# Reading a nanobody interface with a Clostridium DUF4160 protein

The target is a DUF4160 domain-containing protein from Clostridium, possibly a single domain of it: MGELFRLYDFKVCMYNGDTDKHKEPHFHVYTNNGKSATISVSTGKILSGELDRKTLKIIQSILLKNKELFWDRWNNAVAFKKINRIDIKG

The starting binder is a nanobody: QVQLQESGGGLVQPGGSLRLSCAASGSTSSIDNMGWYRQPPGKQREWVATILSSGSTYYADSVKGRFAISRDNAKNTVYLQMNDLKPEDTAVYYCNATIYFRESWGQGTQVTVSS

Here is the predicted structure of the unmutated complex.
């Protein structure tokens, strides 16, 4: 599993290989209360699933501040390379 | 607001090349990234390539090594050089730009690889 980071009550992951379900760069968010969502790297929008509004806003802020890192990790994921963690400070 | 206009589509034989252009106008200084998506006949729109404001480029696996995205900042224009074209590359190609998390889309340009 390619965990990028954990913060507060959620974790963010990317996985090697594409899925047929989403035809654009994406990552997954999992929360301690059992919610999960797939988020577009490009737009920050929920592609599937659901998140609390507070969690989504935090994710979008992190994505905007770290765009290059998320895109680089996606590039590694589709190339079946090691997906290194992102050093995020909360 | 950003307006996007694509050009350069057309009919080409397998193995041929085309260069698409996407000119951006309006509030272009706030664009986060620009890219290309395509919609093959009867299928969902799919991501093709993206160039960040930093110049970093990213590609869908199906086009790596054949397509190259580039940008002319002076003209606010993004290009997609498409080489070694295949029948499966047939699609309407859309230019996309993002500002924060808002998207702007062009009208699309048809690329047909006849075989």
């Amino acid at each position: 599993m390619g965990e990028l980071f954990r913060l507060y009550d959620f974790k963010v992951c990317m996985y090697n290989g594409d899925t047929d379900k989403h035809k654009e760069p994406h990552f997954h968010v999992y929360t301690n209360n059992g919610k999960s969502a797939t988020i577009s790297v490009s737009t920050g929008k929920i592609l599937s699933g659901e998140l609390d509004r507070k969690t989504l806003k935090i994710i979008q802020s992190i994505l905007l501040k770290n765009k290059e890192l998320f895109w680089d990790r996606w590039n590694n994921a589709v190339a079946f390379k090691k997906i290194n963690r992102i050093d995020i400070k909360g | 607001q950003v307006q996007l206009q694509e050009s350069g589509g057309g009919l080409v034989q397998p193995g041929g090349s085309l260069r698409l252009s996407c000119a951006a106008s309006g509030s272009t200084s706030s664009i986060d990234n620009m890219g290309w998506y395509r919609q093959p006949p009867g299928k969902q729109r799919e991501w093709v390539a993206t160039i960040l404001s930093s110049g970093s480029t990213y590609y869908a696996d199906s086009v790596k090594g054949r397509f190259a995205i580039s940008r002319d900042n002076a003209k606010n224009t993004v290009y997609l050089q498409m080489n070694d074209l295949k029948p499966e590359d047939t699609a309407v190609y859309y230019c996309n730009a993002t500002i924060y998390f808002r998207e702007s889309w062009g009208q699309g340009t048809q690329v047909t690889v006849s075989s």

The site combines helical target residues, including Q60, L63, L64, K67, E68, W71, D72 and N75, with loop residues around K23 and from S42 to K45. Numbering is sequential along each chain and follows no antibody scheme. All structures and effects here are predicted, and none is measured.

Initially, the binder's CDR2 lies against target E68, W71 and D72, CDR1 reaches K67, and CDR3 spans the T43 and L64 regions. Framework residue W47 makes a backbone hydrogen bond with target K23. Mutations are always in the binder, and each variant is built from and compared with the template, the best design so far.

## CDR3 beside the target's S42 loop

T98V replaces a threonine that only grazes target S42. The modelled interaction gets stronger, and V98 enters the template. Valine packs against target S42 and T43, while binder N33 gains a hydrogen bond to S42 and binder Q44 meets target K23. Binder Y58 loses contact with target N75. Exchanging a hydroxyl for a methyl probably improves the fit with little change in size.

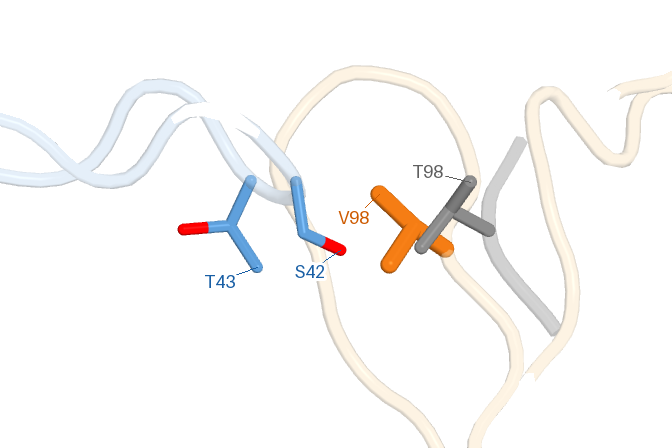
T98V beside target S42 and T43, with the old side chain gray, the new one orange and target residues blue. These views use one predicted model apiece and draw its polar contacts as dashes; only those that persist from model to model count as bonds in the text.

## CDR2 and its neighbours on the helical face

L52P changes a leucine that rests on target E68 and W71. The modelled interaction becomes much weaker, with no reliable placement of the binder. Proline may both remove packing and distort the CDR2 backbone.

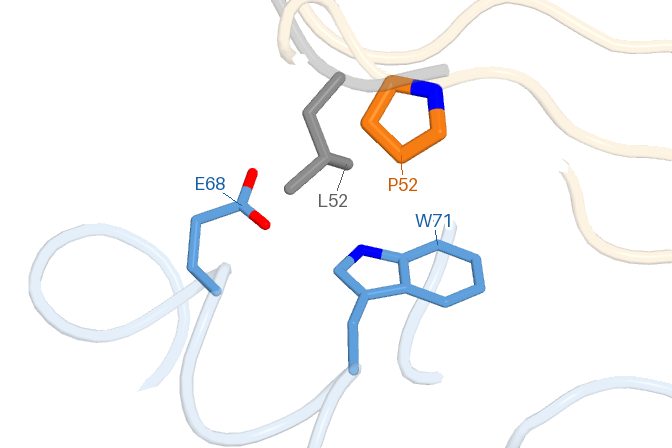
L52P with target E68 and W71.

D32L/Y58D/V98I alters the salt bridge to target K67, the tyrosine that lies on W71 and hydrogen-bonds to D72, and the valine against S42 and T43. The result is a far weaker modelled interaction and an uncertain pose. An aspartate near target D72 could be repelled, but the mutations cannot be judged separately.

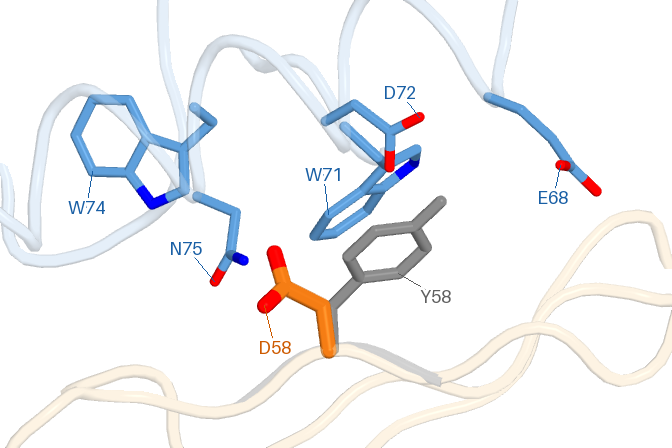
Y58D laid onto the template's pose, with target E68, W71, D72, W74 and N75.

D32G/L52N replaces the partner of target K67 and the leucine on E68 and W71. The modelled interaction weakens sharply, and no dependable complex emerges. Losing a charge pair, putting a polar amide against tryptophan, or both could be responsible.

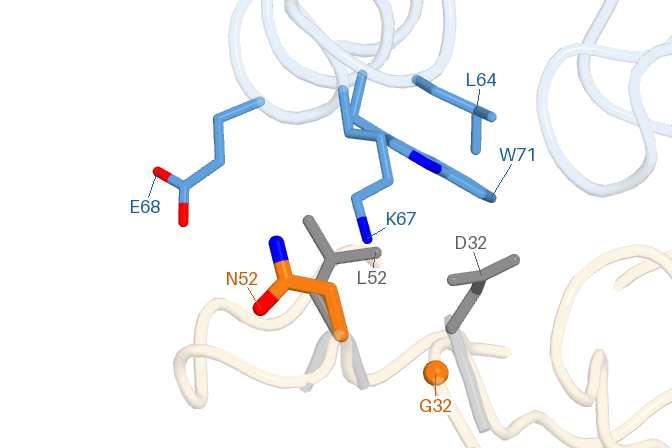
L52N and D32G laid onto the template's pose, with target L64, K67, E68 and W71.

S56G changes a serine that hydrogen-bonds to target E68. This makes the modelled interaction much weaker. Glycine has no lasting target contact, and binder Q44, E46 and W47 lose contacts with target K23, although some packing is gained on N75 and L63. The serine's hydrogen bond may help set the orientation of the whole nanobody.

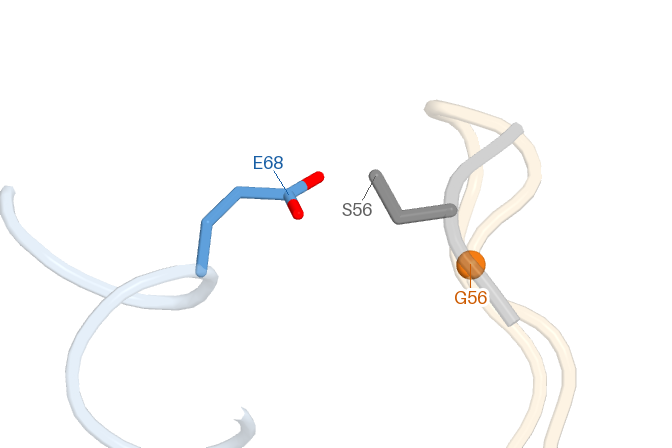
S56G with target E68.

S56E exchanges the same partner of target E68 for glutamate. Here too the modelled interaction is far weaker, and the binder has no trustworthy position. A longer, acidic side chain probably cannot replace the hydroxyl as a donor and may repel E68.

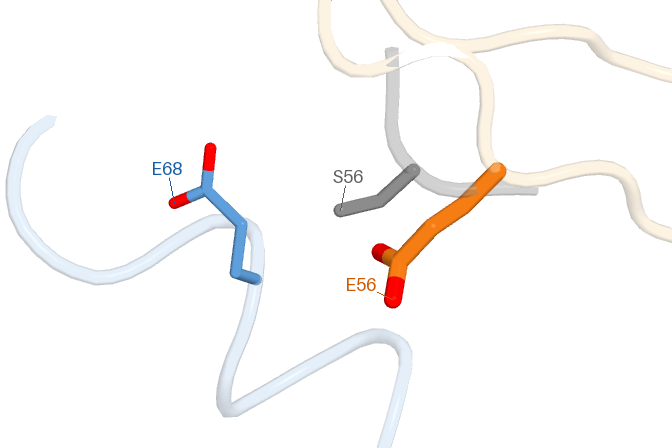
S56E with target E68.

S54D/V98S changes another serine bonded to target E68, along with the valine on S42 and T43. A much weaker modelled interaction follows, without a pose clear enough to read. Charge repulsion near E68 and lost nonpolar packing are both plausible causes.

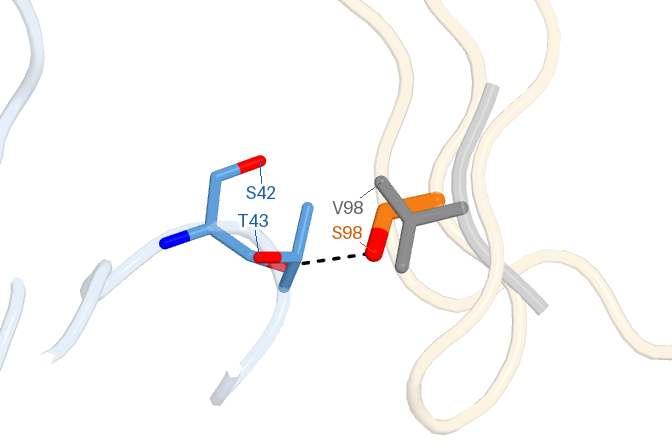
V98S with target S42 and T43.

In N33P/L52M/S53D, the original asparagine hydrogen-bonds to target S42, the leucine covers E68 and W71, and the serine just brushes K67. The modelled interaction gets weaker. M52 keeps the leucine's contacts and adds target K67, but P33 hardly reaches S42 and D53 finds no steady partner. Binder V98 also leaves S42. Loosening at that target loop may explain the result, though no mutation is isolated.

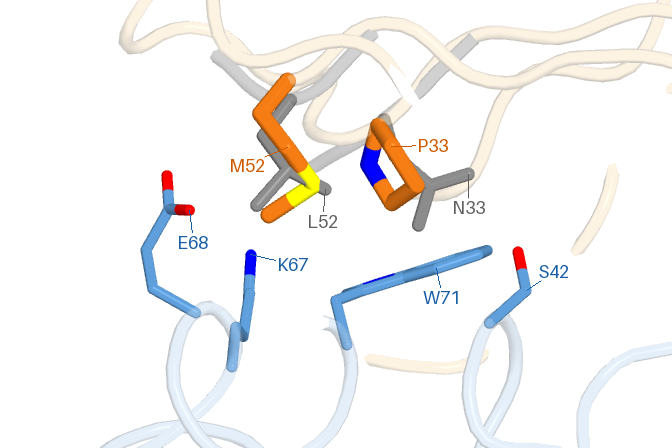
L52M and N33P with target S42, K67, E68 and W71.

D32R/Y58E replaces the aspartate paired with target K67 and the tyrosine on W71 and D72. The modelled interaction weakens greatly, leaving the arrangement of the chains unresolved. In the template's pose, each new side chain would face a like charge, which suggests repulsion.

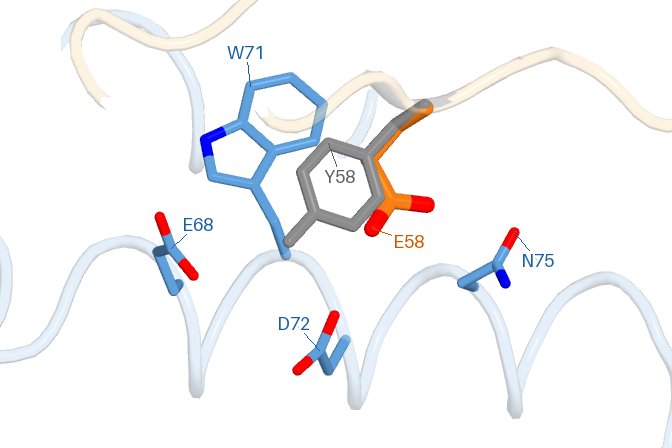
Y58E laid onto the template's pose, with target E68, W71, D72 and N75.

## The surfaces around target L64 and W71

T57L/Y100R/F101L changes T57 and Y100, neither in steady contact with the target in this template, and a phenylalanine lying on target T43, G44, Q60 and L64. The modelled interaction strengthens, and all three mutations are carried forward. R100 packs against target L64, L101 fits against T43, Q60, L63 and L64, and L57 has no stable partner. The gain comes despite lost hydrogen bonds from binder N33 to target S42 and from binder K64 to target N75. Leucine and the aliphatic stem of arginine may suit this nonpolar patch, but the credit belongs to the set.

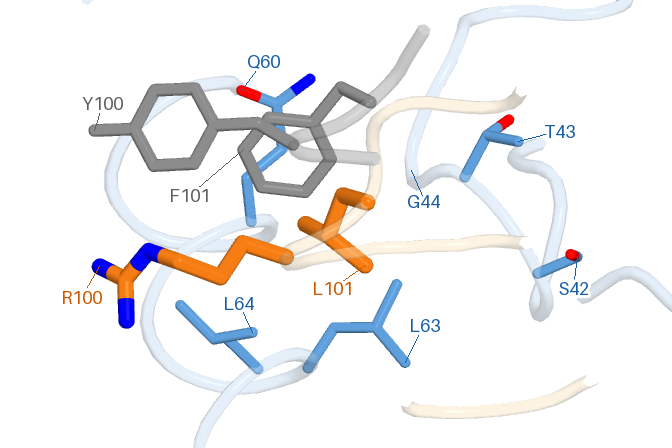
F101L and Y100R with target S42, T43, G44, Q60, L63 and L64.

T50R replaces a threonine that sits against target W71. The modelled interaction turns much weaker, and the binder cannot be placed with confidence. Arginine is probably too long for this space, and its charge may be costly to bury.

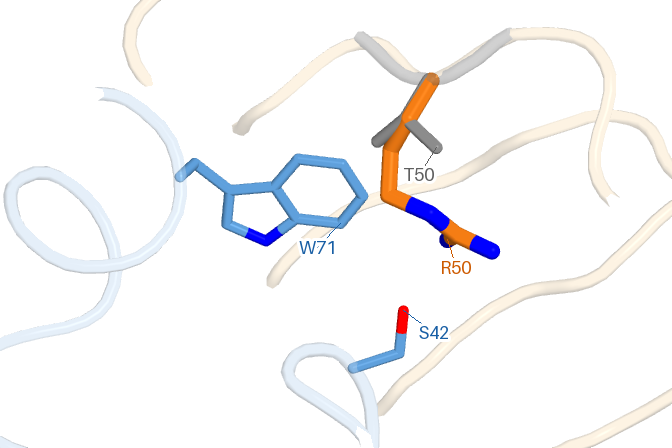
T50R with target S42 and W71.

S56G, now made on the updated template, changes the serine still bonded to target E68. The outcome is a weaker modelled interaction. Glycine holds no steady contact, binder E46 and W47 lose contacts with target K23, and W47 also leaves W71. The recurrence supports a link between this serine and the seating of the framework.

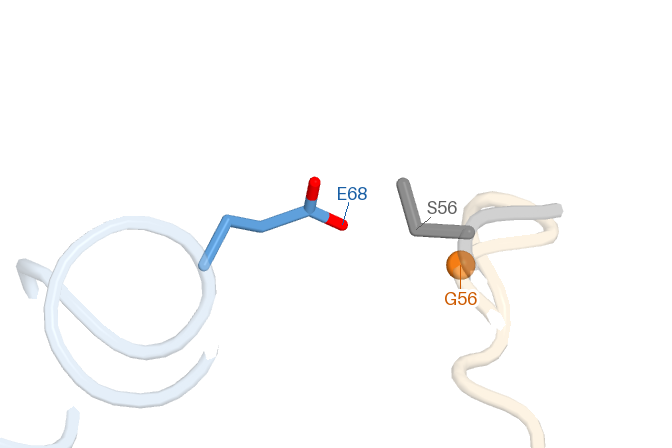
S56G beside target E68.

N33L/Y58R alters an asparagine that now only skims target S42 and the tyrosine that contacts W71, D72 and N75. The modelled interaction is much weaker, with no convincing pose. Arginine could in principle pair with target D72, so the aromatic ring may matter more than charge here, although N33L could also be responsible.

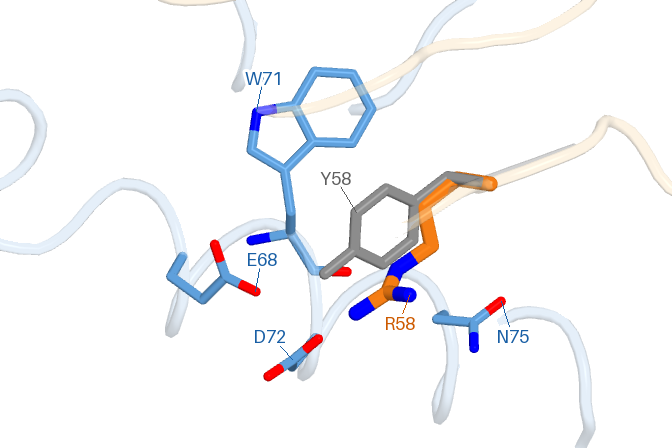
Y58R laid onto the template's pose, with target E68, W71, D72 and N75.

L101A shortens the leucine that touches target T43, Q60, L63 and L64. This weakens the modelled interaction. Alanine instead packs against target K45 and forms a backbone hydrogen bond with it, while binder E103 loses its salt bridge to that lysine. Hydrogen bonds to target S42 and N75 return, but apparently do not make up for leaving the nonpolar patch uncovered.

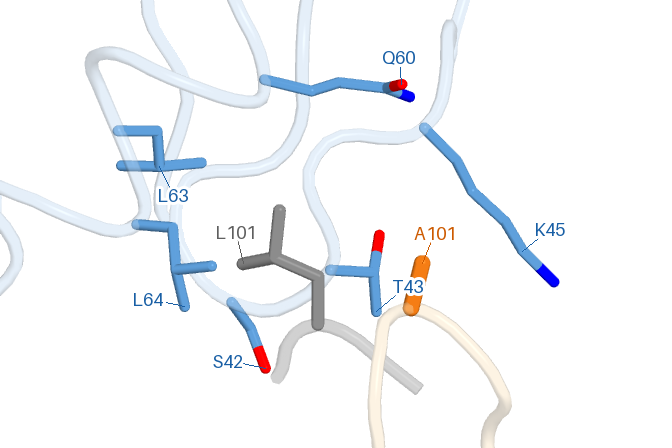
L101A with target S42, T43, K45, Q60, L63 and L64.

## Around the target's K67 and K45

N33E/E103D changes the asparagine at the edge of target S42 and the glutamate that touches T43 and pairs with K45. A stronger modelled interaction results, and both mutations join the template. E33 packs against and hydrogen-bonds to target S42 and W71, and takes over the K67 salt bridge from binder D32. Binder V98 regains S42, while D103 keeps the glutamate's contacts. The new network suggests that E33 contributes, though neither mutation is tested alone.

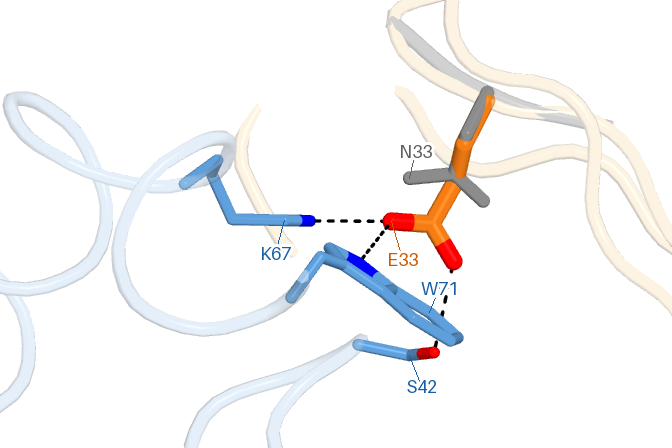
N33E with target S42, K67 and W71.

R100Q/D103N puts neutral amides in place of the arginine on target L64 and the aspartate at T43 and K45. The modelled interaction is essentially unchanged, so the template stays. Q100 scarcely reaches L64, and N103 keeps T43 without the salt bridge. These lost contacts may contribute little, unless the mutations have offsetting effects.

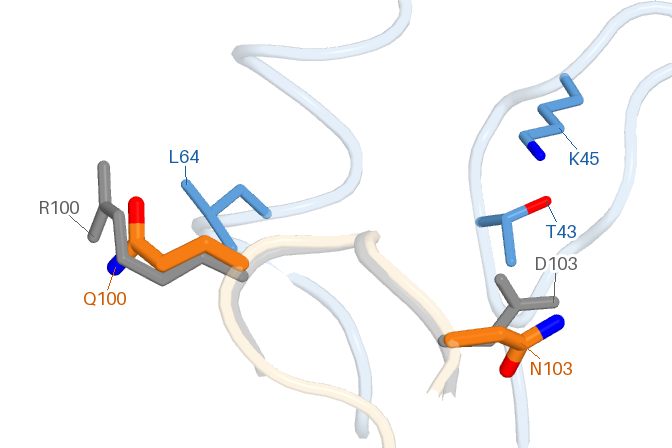
D103N and R100Q with target T43, K45 and L64.

E33V/L52M/L101N changes the glutamate linking target S42, K67 and W71, the leucine on E68 and W71, and the leucine on the L63 and L64 patch. The modelled interaction becomes far weaker. V33 retains only packing with target K67, M52 contacts K67, E68 and W71, and N101 makes only glancing contacts. Binder Y58 also loses its hydrogen bond to target D72, and binder V98 leaves S42. Since methionine preserves the local packing, the changes at 33 and 101 are the likelier causes.

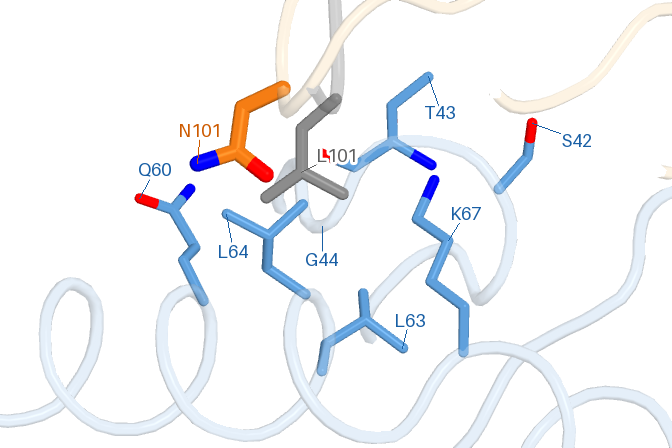
L101N with target S42, T43, G44, Q60, L63, L64 and K67.

## The whole interface

The best design carries N33E/T57L/T98V/Y100R/F101L/E103D. Its modelled interaction is much stronger than that of the starting nanobody, and its interface is predicted with confidence.

Its sequence is: QVQLQESGGGLVQPGGSLRLSCAASGSTSSIDEMGWYRQPPGKQREWVATILSSGSLYYADSVKGRFAISRDNAKNTVYLQMNDLKPEDTAVYYCNAVIRLRDSWGQGTQVTVSS

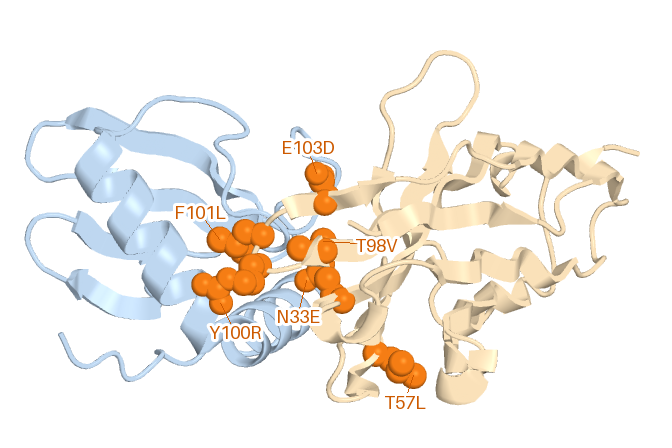
The final complex, with the target pale blue, the binder pale orange and side chains that differ from the start as orange spheres.

On the helical face, the predictions favor keeping the original CDR2 contacts: compact T50 and nonpolar L52 against target W71, the hydroxyls of S54 and S56 toward target E68, and aromatic Y58 over target W71 and D72. Single mutations support this at binder positions 50, 52 and 56, whereas the evidence for 54 and 58 comes from combinations. Framework Q44, E46 and W47 extend the interface to the target's K23 loop.

Elsewhere in the binder, the predictions favor valine at 98 beside target S42 and a sizeable nonpolar residue such as leucine at 101 against target L63 and L64. Glutamate at 33, introduced together with D103, connects target S42, K67 and W71. Binder positions 100 and 103 appear more tolerant.

The predictions disfavor proline at 52, arginine at 50, glycine or glutamate at 56, and alanine at 101. Less directly, they argue against acidic residues facing target E68 and D72, and against polar replacements at binder positions 98 and 101.